The target was a DUF4245 domain-containing protein from Mycobacteriaceae, possibly a single domain of it: MSSRIGYLAPSGKYLSLTQSNADEAALVASIKPESYASGTQDVDGVTWVVYESSDPEPVWTTKLSGPAQVAITGAGGTDEYRTLASATQKQSPLPIKRP

The starting binder was an antibody Fv, made of a VH and a VL chain: VH: QVQLVQSGAEVKKPGSSVKVSCKASGYNFVLYAIHWVRQAPGQGLEWMGEILLVFDKIDYNQRFKGRVTITADESTSTAYMELSSLRSEDTAVYYCARNDLELGTGLGIWGQGTLVTVSS VL: DIVMTQTPLSLSVTPGQPASISCRSSQSHVYSNGFTLLHWYLQKPGQSPQLLIYEASNRASGVPDRFSGSGSGTDFTLKISRVEAEDVGVYYCMQSSEYPYTFGQGTKLEIK

The predicted pose of the binder on its target:
């Protein structure tokens, strides 16, 4: 189960934020099948795992307090990913809707 | 539950300003955009602008040319739209609305609307 | 600005009959990054607008399956397979692919 928010970032490119009860692998696979962990990004002391695939849009993911796995993806620049990641870390978990 | 509750109706004179509030509840205020849309009596919908706090992003419809100011107060989860130099053609219902799903998606959550009447 | 042109502007339909509303964009594409950013709203009398269809063809939560959207590029269609009395109101398309977001001028649907 998951919640998603879409954005038109300042660059004019889209980003999306997804929160799920799924573990890291399941959430990332639902967004970008056949991706692999390629590195990390540190955002205000929180480590985000970076997943890449043949698709040029990476997935950044981390586990926040409570059982909330979150992921960011889209065509925005790295600074826009970092801004959204920082804001997400400071906020309460999104509501998770049941289908 | 997600709600947008707007301030009450206003009657204004030409040349004055109005500030409409939109209090959000039931969701993470910083992470969603709040949009402003107006509707003159018997007319269609007109997008005025949006505010998205996560990116400090405010975008205006240039048709309003600096008469519209959109702000927000994160501590109270309230967005504001101020329209200055009011004219009779600014008589309309003013709505706030929130984006819902994917990037650039439709406006899934709407406030109840605020009637602003501009008359001499 | 992208101009969204709706036809017809007014529609009178016998209950149980189908209805079709067209929306045409002045720009050749109403999409960004593979998403078609065209949405449909219904404003029932005395109410705020409500989202019916997002991204050209997806029904919003709680919208009956008699509503469907289709189209791409510049031409989009909202269809109601069997019109019911509660469907009365004004239908608007909206593009969100570039600023300013713009609405069609509206299609008023009446029964009879």
């Amino acid at each position: 189960m998951s919640s998603r928010i879409g954005y038109l970032a300042p660059s004019g490119k889209y980003l999306s934020l997804t929160q799920s009860n799924a573990d890291e692998a399941a959430l990332v696979a639902s967004i970008k099948p056949e991706s692999y962990a390629s590195g990390t990004q540190d955002v205000d002391g929180v480590t985000w795992v970076v997943y890449e695939s043949s698709d040029p849009e990476p997935v950044w993911t981390t586990k926040l307090s409570g059982p909330a796995q979150v992921a960011i993806t889209g065509a925005g620049g790295t600074d826009e990913y970092r801004t959204l990641a920082s804001a997400t870390q400071k906020q309460s978990p999104l509501p998770i809707k049941r289908p | 539950q997600v709600q947008l509750v707007q301030s009450g109706a206003e009657v204004k004179k030409p040349g004055s300003s109005v500030k409409v509030s939109c209090k959000a509840s039931g969701y993470n205020f910083v992470l969603y955009a709040i949009h402003w849309v107006r509707q003159a009596p018997g007319q269609g919908l007109e997008w005025m602008g949006e505010i998205l706090l996560v990116f400090d992003k405010i975008d205006y419809n240039q048709r309003f040319k600096g008469r519209v100011t959109i702000t927000a107060d994160e501590s109270t989860s309230t967005a504001y739209m101020e329209l200055s130099s009011l004219r009779s053609e600014d008589t309309a219902v003013y709505y706030c609305a929130r984006n819902d799903l994917e990037l650039g998606t439709g406006l899934g959550i709407w406030g109840q609307g605020t009637l602003v009447t501009v008359s001499s | 600005d992208i101009v969204m042109t709706q036809t017809p502007l007014s529609l009178s339909v016998t209950p149980g009959q189908p209805a079709s509303i067209s929306c045409r964009s002045s720009q050749s594409h109403v999409y960004s990054n593979g998403f078609t950013l065209l949405h449909w709203y219904l404003q029932k009398p005395g109410q705020s607008p409500q989202l019916l269809i997002y991204e050209a063809s997806n029904r919003a939560s709680g919208v009956p399956d008699r509503f469907s959207g289709s189209g791409s590029g510049t031409d989009f269609t909202l269809k109601i397979s069997r019109v019911e009395a509660e469907d009365v109101g004004v239908y608007y398309c909206m593009q969100s692919s570039e600023y300013p977001y713009t609405f069609g001028q509206g299609t008023k649907l009446e029964i009879k």

The site combined target strands, including I5 to A9 and Y14, with a helical face bearing E80, T83, L84 and A87 and the loop residues P10 and Q91. In the starting design, VH L52, V54 and F55 of CDR-H2 gathered around target Y7, while CDR-H1 reached target I5, Y7 and Q91. VH N99 in CDR-H3 hydrogen-bonded to the backbone of target G6, and VL N33 and Y99 lay against target Y14 and L8, respectively.

All structures and effects on binding were computed rather than measured, with each outcome reflecting a model's assessment of the interface. Residues are numbered sequentially along each chain, not by an antibody scheme. Each variant was built on, and compared with, the best design up to that point, called the reference.

## Variant 1: VH L52W/L103Q

Pairing VH L52W in CDR-H2 with L103Q in CDR-H3 made the modelled interaction much weaker. VH L52 had rested against target Y7, whereas VH L103 had only grazed target G6. The variant could not be placed reliably on the target. Crowding by tryptophan near target Y7 was a plausible cause, but the effects of the two mutations could not be separated.

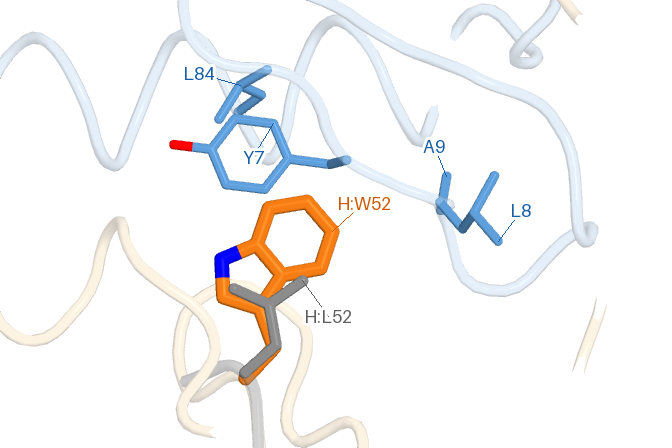
VH L52W beside target Y7, L8, A9 and L84, with the old side chain in gray, the new one in orange and target residues in blue. Dashes in these pictures mark polar contacts in a single prediction; the text follows the consensus of the predictions, so the two can differ.

## Variant 2: VH L52M

VH L52M was predicted to be tolerated, and the reference stayed as it was. Methionine kept the leucine's contact with target Y7. A flexible, nonpolar side chain of similar volume apparently covered the aromatic ring about equally well.

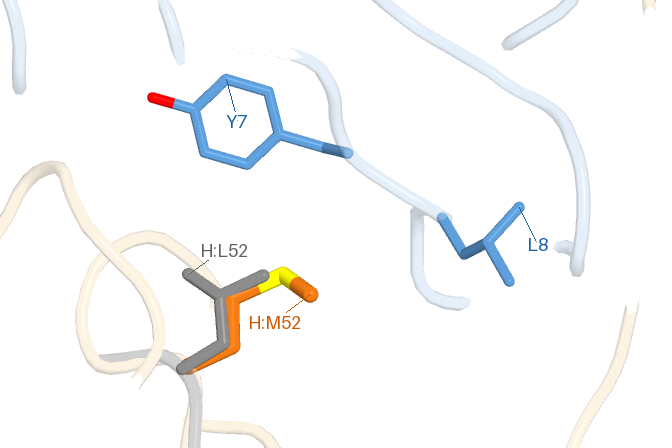
VH L52M next to target Y7 and L8.

## Variant 3: VH V54L

Predicted affinity fell with VH V54L in CDR-H2, so it was set aside. Valine had fitted between target Y7 on the strand and L84 and A87 on the helix. Leucine still met target Y7 and L84 but lost A87. As both side chains are hydrophobic, the result suggested that shape mattered, with the shorter, beta-branched valine fitting better.

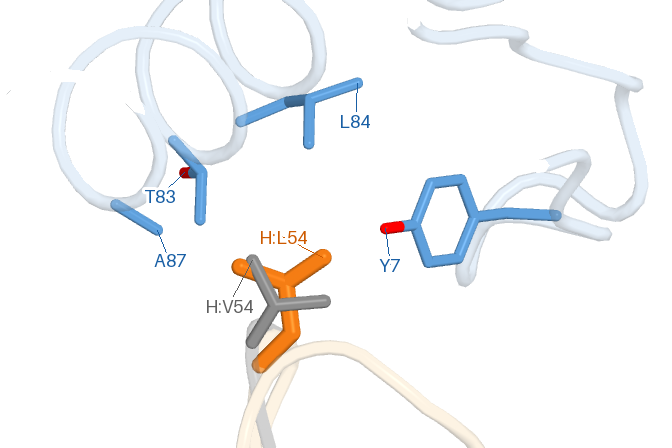
VH V54L among target Y7, T83, L84 and A87.

## Variant 4: VH L101I/L103R

The CDR-H3 pair VH L101I/L103R came out level in the prediction and was not kept. VH L101 had only brushed target R4 and I5, while isoleucine contacted target S3 and P95 and formed a main-chain hydrogen bond with R4. The arginine at VH 103, however, brought its positive charge near that of target K97. A gain at one position may have offset repulsion at the other, though neither mutation was tested alone.

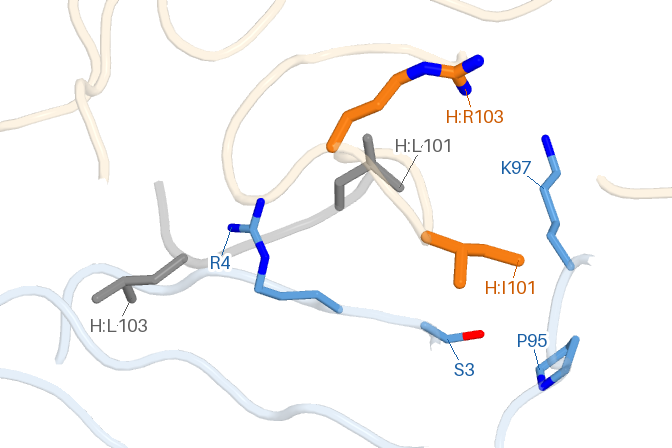
VH L101I/L103R near target S3, R4, P95 and K97, with the old binder laid onto the new pose.

## Variant 5: VH V54Y

VH V54Y was predicted to be severely damaging. No dependable bound arrangement emerged, leaving no new contacts to inspect. Together with the milder penalty for leucine, this suggested that the space valine occupied among target Y7, L84 and A87 had little room for a larger residue.

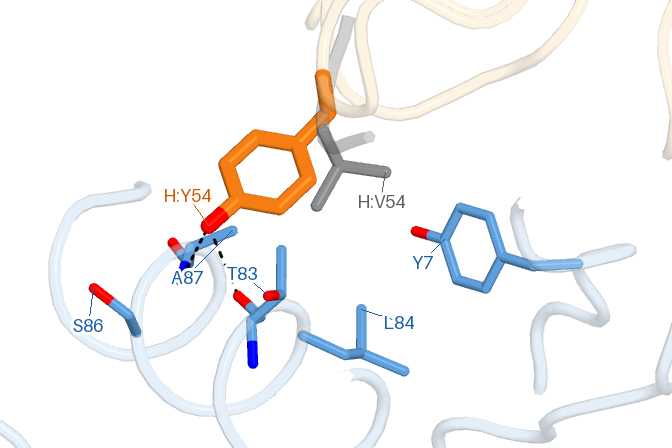
VH V54Y with target Y7, T83, L84, S86 and A87.

## Variant 6: VH L101F

With VH L101F, predicted affinity was essentially unchanged, and the reference stood. Phenylalanine reached target P95, where leucine had made only glancing contact with target R4 and I5. Aromatic rings often sit well against proline, but this contact at the edge of the site seemed to add little.

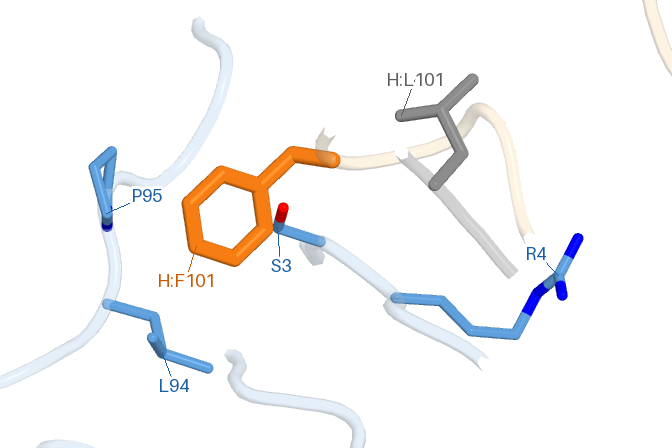
VH L101F near target S3, R4, L94 and P95, with the old binder superimposed on the new pose.

## Variant 7: VH L52Y

VH L52Y came out far behind in the prediction. Leucine's contact with target Y7 gave way to a complex too uncertain to interpret. Since methionine had been tolerated, the position appeared to suit a medium-sized nonpolar chain better than a rigid ring. This also made tryptophan a likelier contributor to the loss in variant 1.

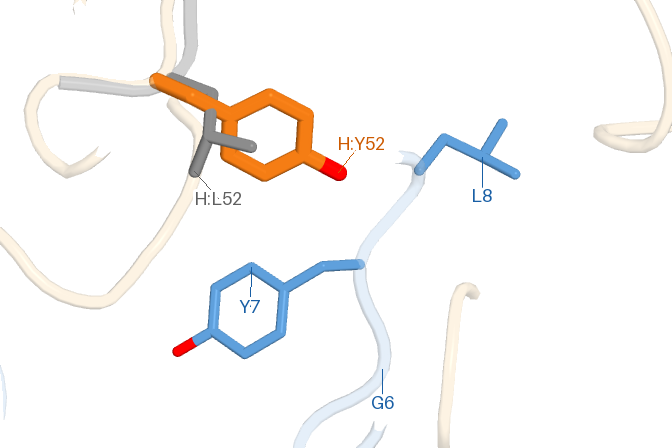
VH L52Y beside target G6, Y7 and L8.

## Variant 8: VH L101D/T105Y

The modelled interaction got stronger with VH L101D/T105Y in CDR-H3, and this variant became the reference. Aspartate, replacing the loosely engaged leucine, contacted target S3 and made a main-chain hydrogen bond with target R4. Threonine had lacked a consistent partner, whereas tyrosine lay against target Y14.

Elsewhere, VH E102 formed a salt bridge with target K97, VH L103 met target R4, and VH L31 shifted from target Q91 to T88. VH K57 lost its hold on target L8 and A9. The added aromatic contact and a better-seated loop may both have helped, but neither mutation could be credited alone. The same backbone bond to target R4 had appeared in variant 4 without a net gain.

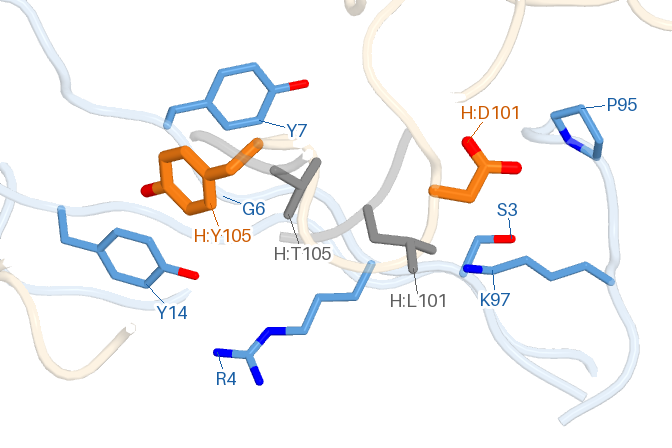
VH L101D/T105Y with target S3, R4, G6, Y7, Y14, P95 and K97, the old binder overlaid on the new pose.

## Variant 9: VH L103G

Predicted affinity rose with VH L103G, which was carried forward. Leucine had leaned on target R4 and shared a main-chain hydrogen bond with target G6, while glycine used its backbone to hydrogen-bond to target R4. VH K57 regained its bond to the backbone of target L8 and contacted target A9 and P10, although the salt bridge from VH E102 to target K97 disappeared. Glycine's small size and conformational freedom probably let the loop settle better along the strand.

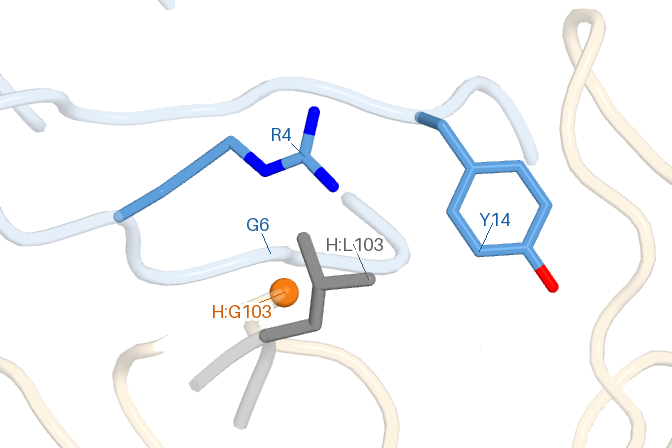
VH L103G alongside target R4, G6 and Y14.

## Variant 10: VL Y31A

VL Y31A in CDR-L1 had a positive predicted effect and joined the reference. Tyrosine had made no lasting contact with the target, yet the much smaller alanine touched target Y14. Removing the ring may have allowed a closer approach there.

The changes extended into the other chain. VH N28 gained a hydrogen bond to the backbone of target A87, VH F55 reached target L84, and VH Y105 reached target Y7. Meanwhile VH V54 lost target Y7 and A87, and VH K57 lost target P10, consistent with a small repositioning of the Fv.

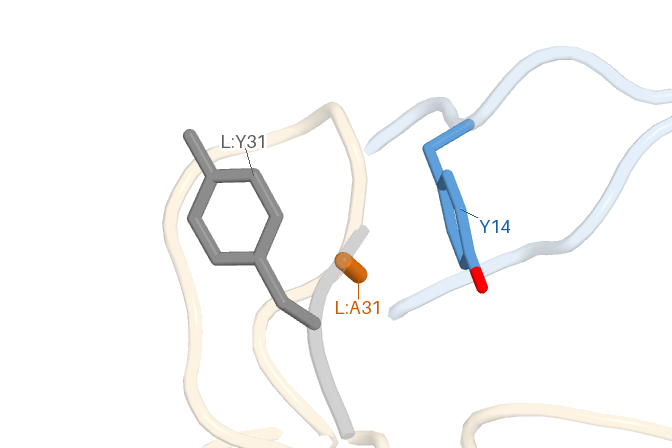
VL Y31A next to target Y14.

## Variant 11: VH F55L

VH F55L in CDR-H2 sharply lowered predicted affinity and was dropped. Phenylalanine had spanned target Y7, A9 and P10 and the helix residues E80, T83 and L84. With leucine, the prediction yielded no trustworthy complex. Hydrophobicity alone seemed insufficient, and the broad, flat ring was probably needed to bridge strand and helix.

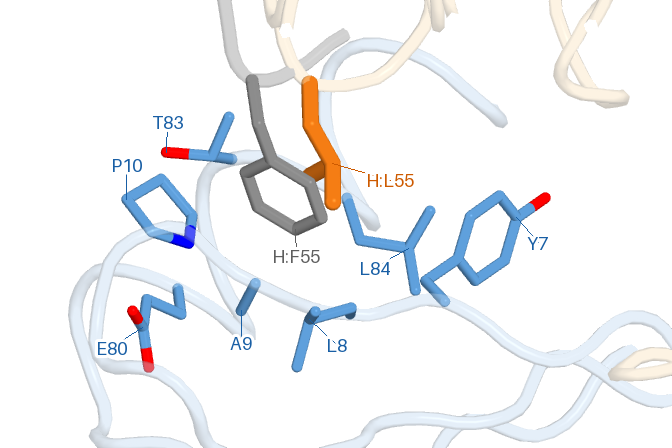
VH F55L among target Y7, A9, P10, E80, T83 and L84.

## Variant 12: VH Y105K

The predicted effect of VH Y105K was negative, so tyrosine stayed. Its ring had covered target G6, Y7 and Y14, and it had hydrogen-bonded to the backbone of target L15. Lysine found no stable partner. The main-chain bond from VH G104 to target G6 also went, as did the contact of VL L37 with target Y14. A flexible, charged chain appeared to be a poor substitute for a ring that both filled this patch and supported its neighbours.

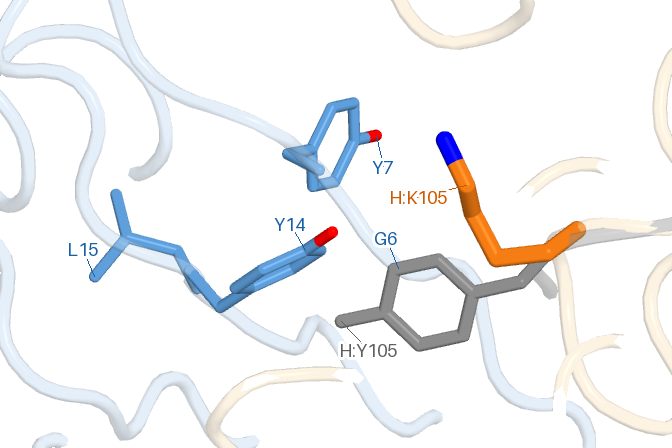
VH Y105K with target G6, Y7, Y14 and L15.

## Variant 13: VH G103W

VH G103W left the modelled interaction far weaker and was not retained. Tryptophan contacted target R4, G6 and S16, but glycine's backbone bond to target R4 was lost, along with that from VH G104 to target G6. VH F55 also parted from target L84, and VH Y105 from target Y7. A hydrogen bond from VH N28 to target Q91 and a contact between VH V54 and target A87 did not compensate. The bulky ring likely disturbed the loop's alignment with the strand.

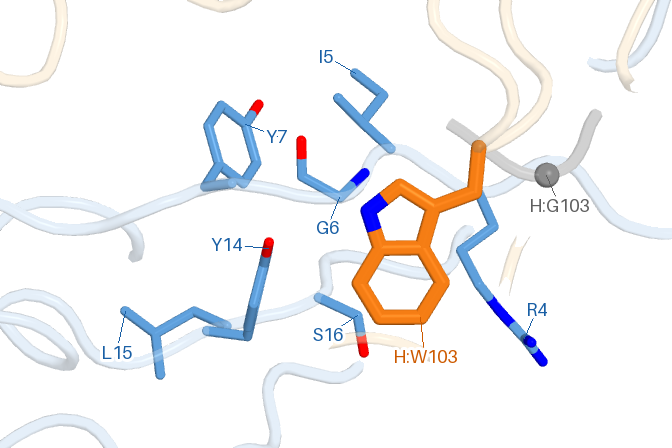
VH G103W near target R4, G6, Y7, Y14 and S16.

## Variant 14: VH Y105W

VH Y105W was about neutral in the prediction, and the reference kept tyrosine. Tryptophan preserved the contacts with target G6, Y7 and Y14 but lacked the hydrogen bond to target L15. VH N28 also lost its bond to the backbone of target A87. Set beside the lysine result, this suggested that aromatic coverage mattered more here than tyrosine's hydroxyl group.

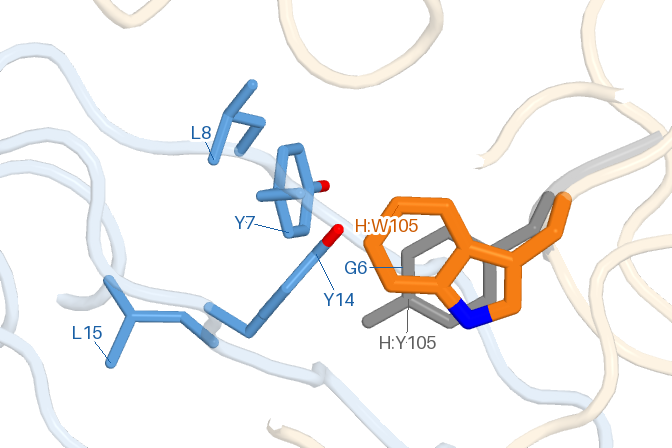
VH Y105W beside target G6, Y7, L8, Y14 and L15.

## Variant 15: VH V54Y

VH V54Y, now made in the updated reference, again came out far behind in the prediction. Valine by this stage sat against target T83 and L84, and the tyrosine variant once more had no reliable placement. The mutations in other loops had apparently not made room for a large ring against the helix.

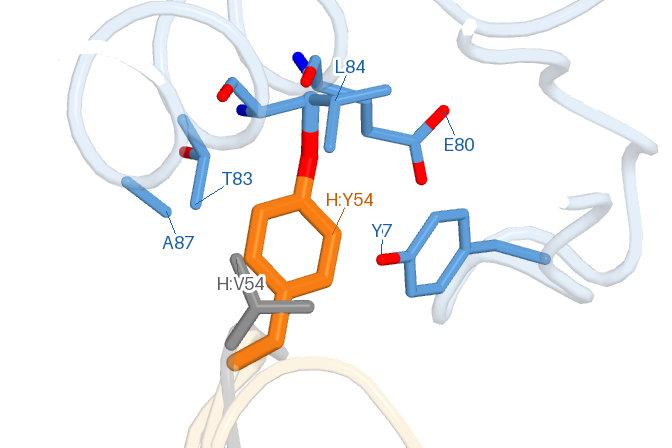
VH V54Y with target Y7, E80, T83, L84 and A87.

## The resulting design and what the target favored

The best design carried VH L101D/L103G/T105Y and VL Y31A: VH: QVQLVQSGAEVKKPGSSVKVSCKASGYNFVLYAIHWVRQAPGQGLEWMGEILLVFDKIDYNQRFKGRVTITADESTSTAYMELSSLRSEDTAVYYCARNDDEGGYGLGIWGQGTLVTVSS VL: DIVMTQTPLSLSVTPGQPASISCRSSQSHVASNGFTLLHWYLQKPGQSPQLLIYEASNRASGVPDRFSGSGSGTDFTLKISRVEAEDVGVYYCMQSSEYPYTFGQGTKLEIK

It came out far ahead of the starting design in the prediction, and its interface was modelled with confidence.

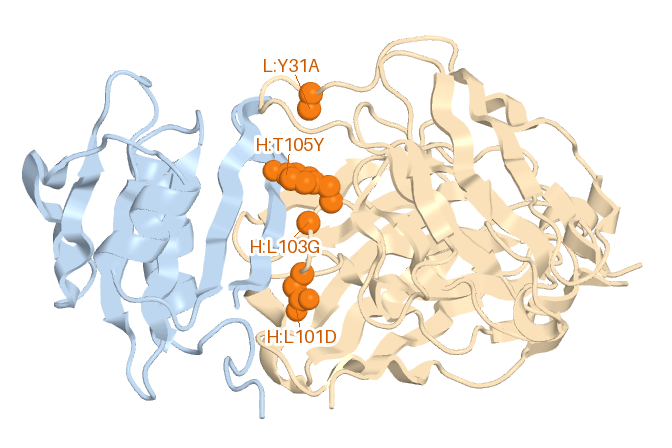
The whole final complex, with the target in pale blue, the binder in pale orange and the side chains that differ from the start as orange spheres.

The predictions favored a closely fitted hydrophobic CDR-H2 around target Y7 and the helix: leucine or methionine at VH 52, compact valine at VH 54 and phenylalanine at VH 55. Alongside it, VH N28, L31 and Y32 supplied hydrogen bonds and nonpolar contacts, though these positions were never varied.

Along the target strand, the preferred CDR-H3 bonded through its backbone, from VH D101 and G103 to target R4 and from VH G104 to target G6. Glycine was favored at VH 103, while a specific need for aspartate at VH 101 remained unproven. VL E55 added a salt bridge to target R4. Around target Y14, the predictions favored tyrosine or tryptophan at VH 105 and the small alanine at VL 31.

The choices to avoid, by the same predictions, were aromatic rings at VH 52, residues larger than valine at VH 54, loss of the ring at VH 55, tryptophan at VH 103 and lysine at VH 105.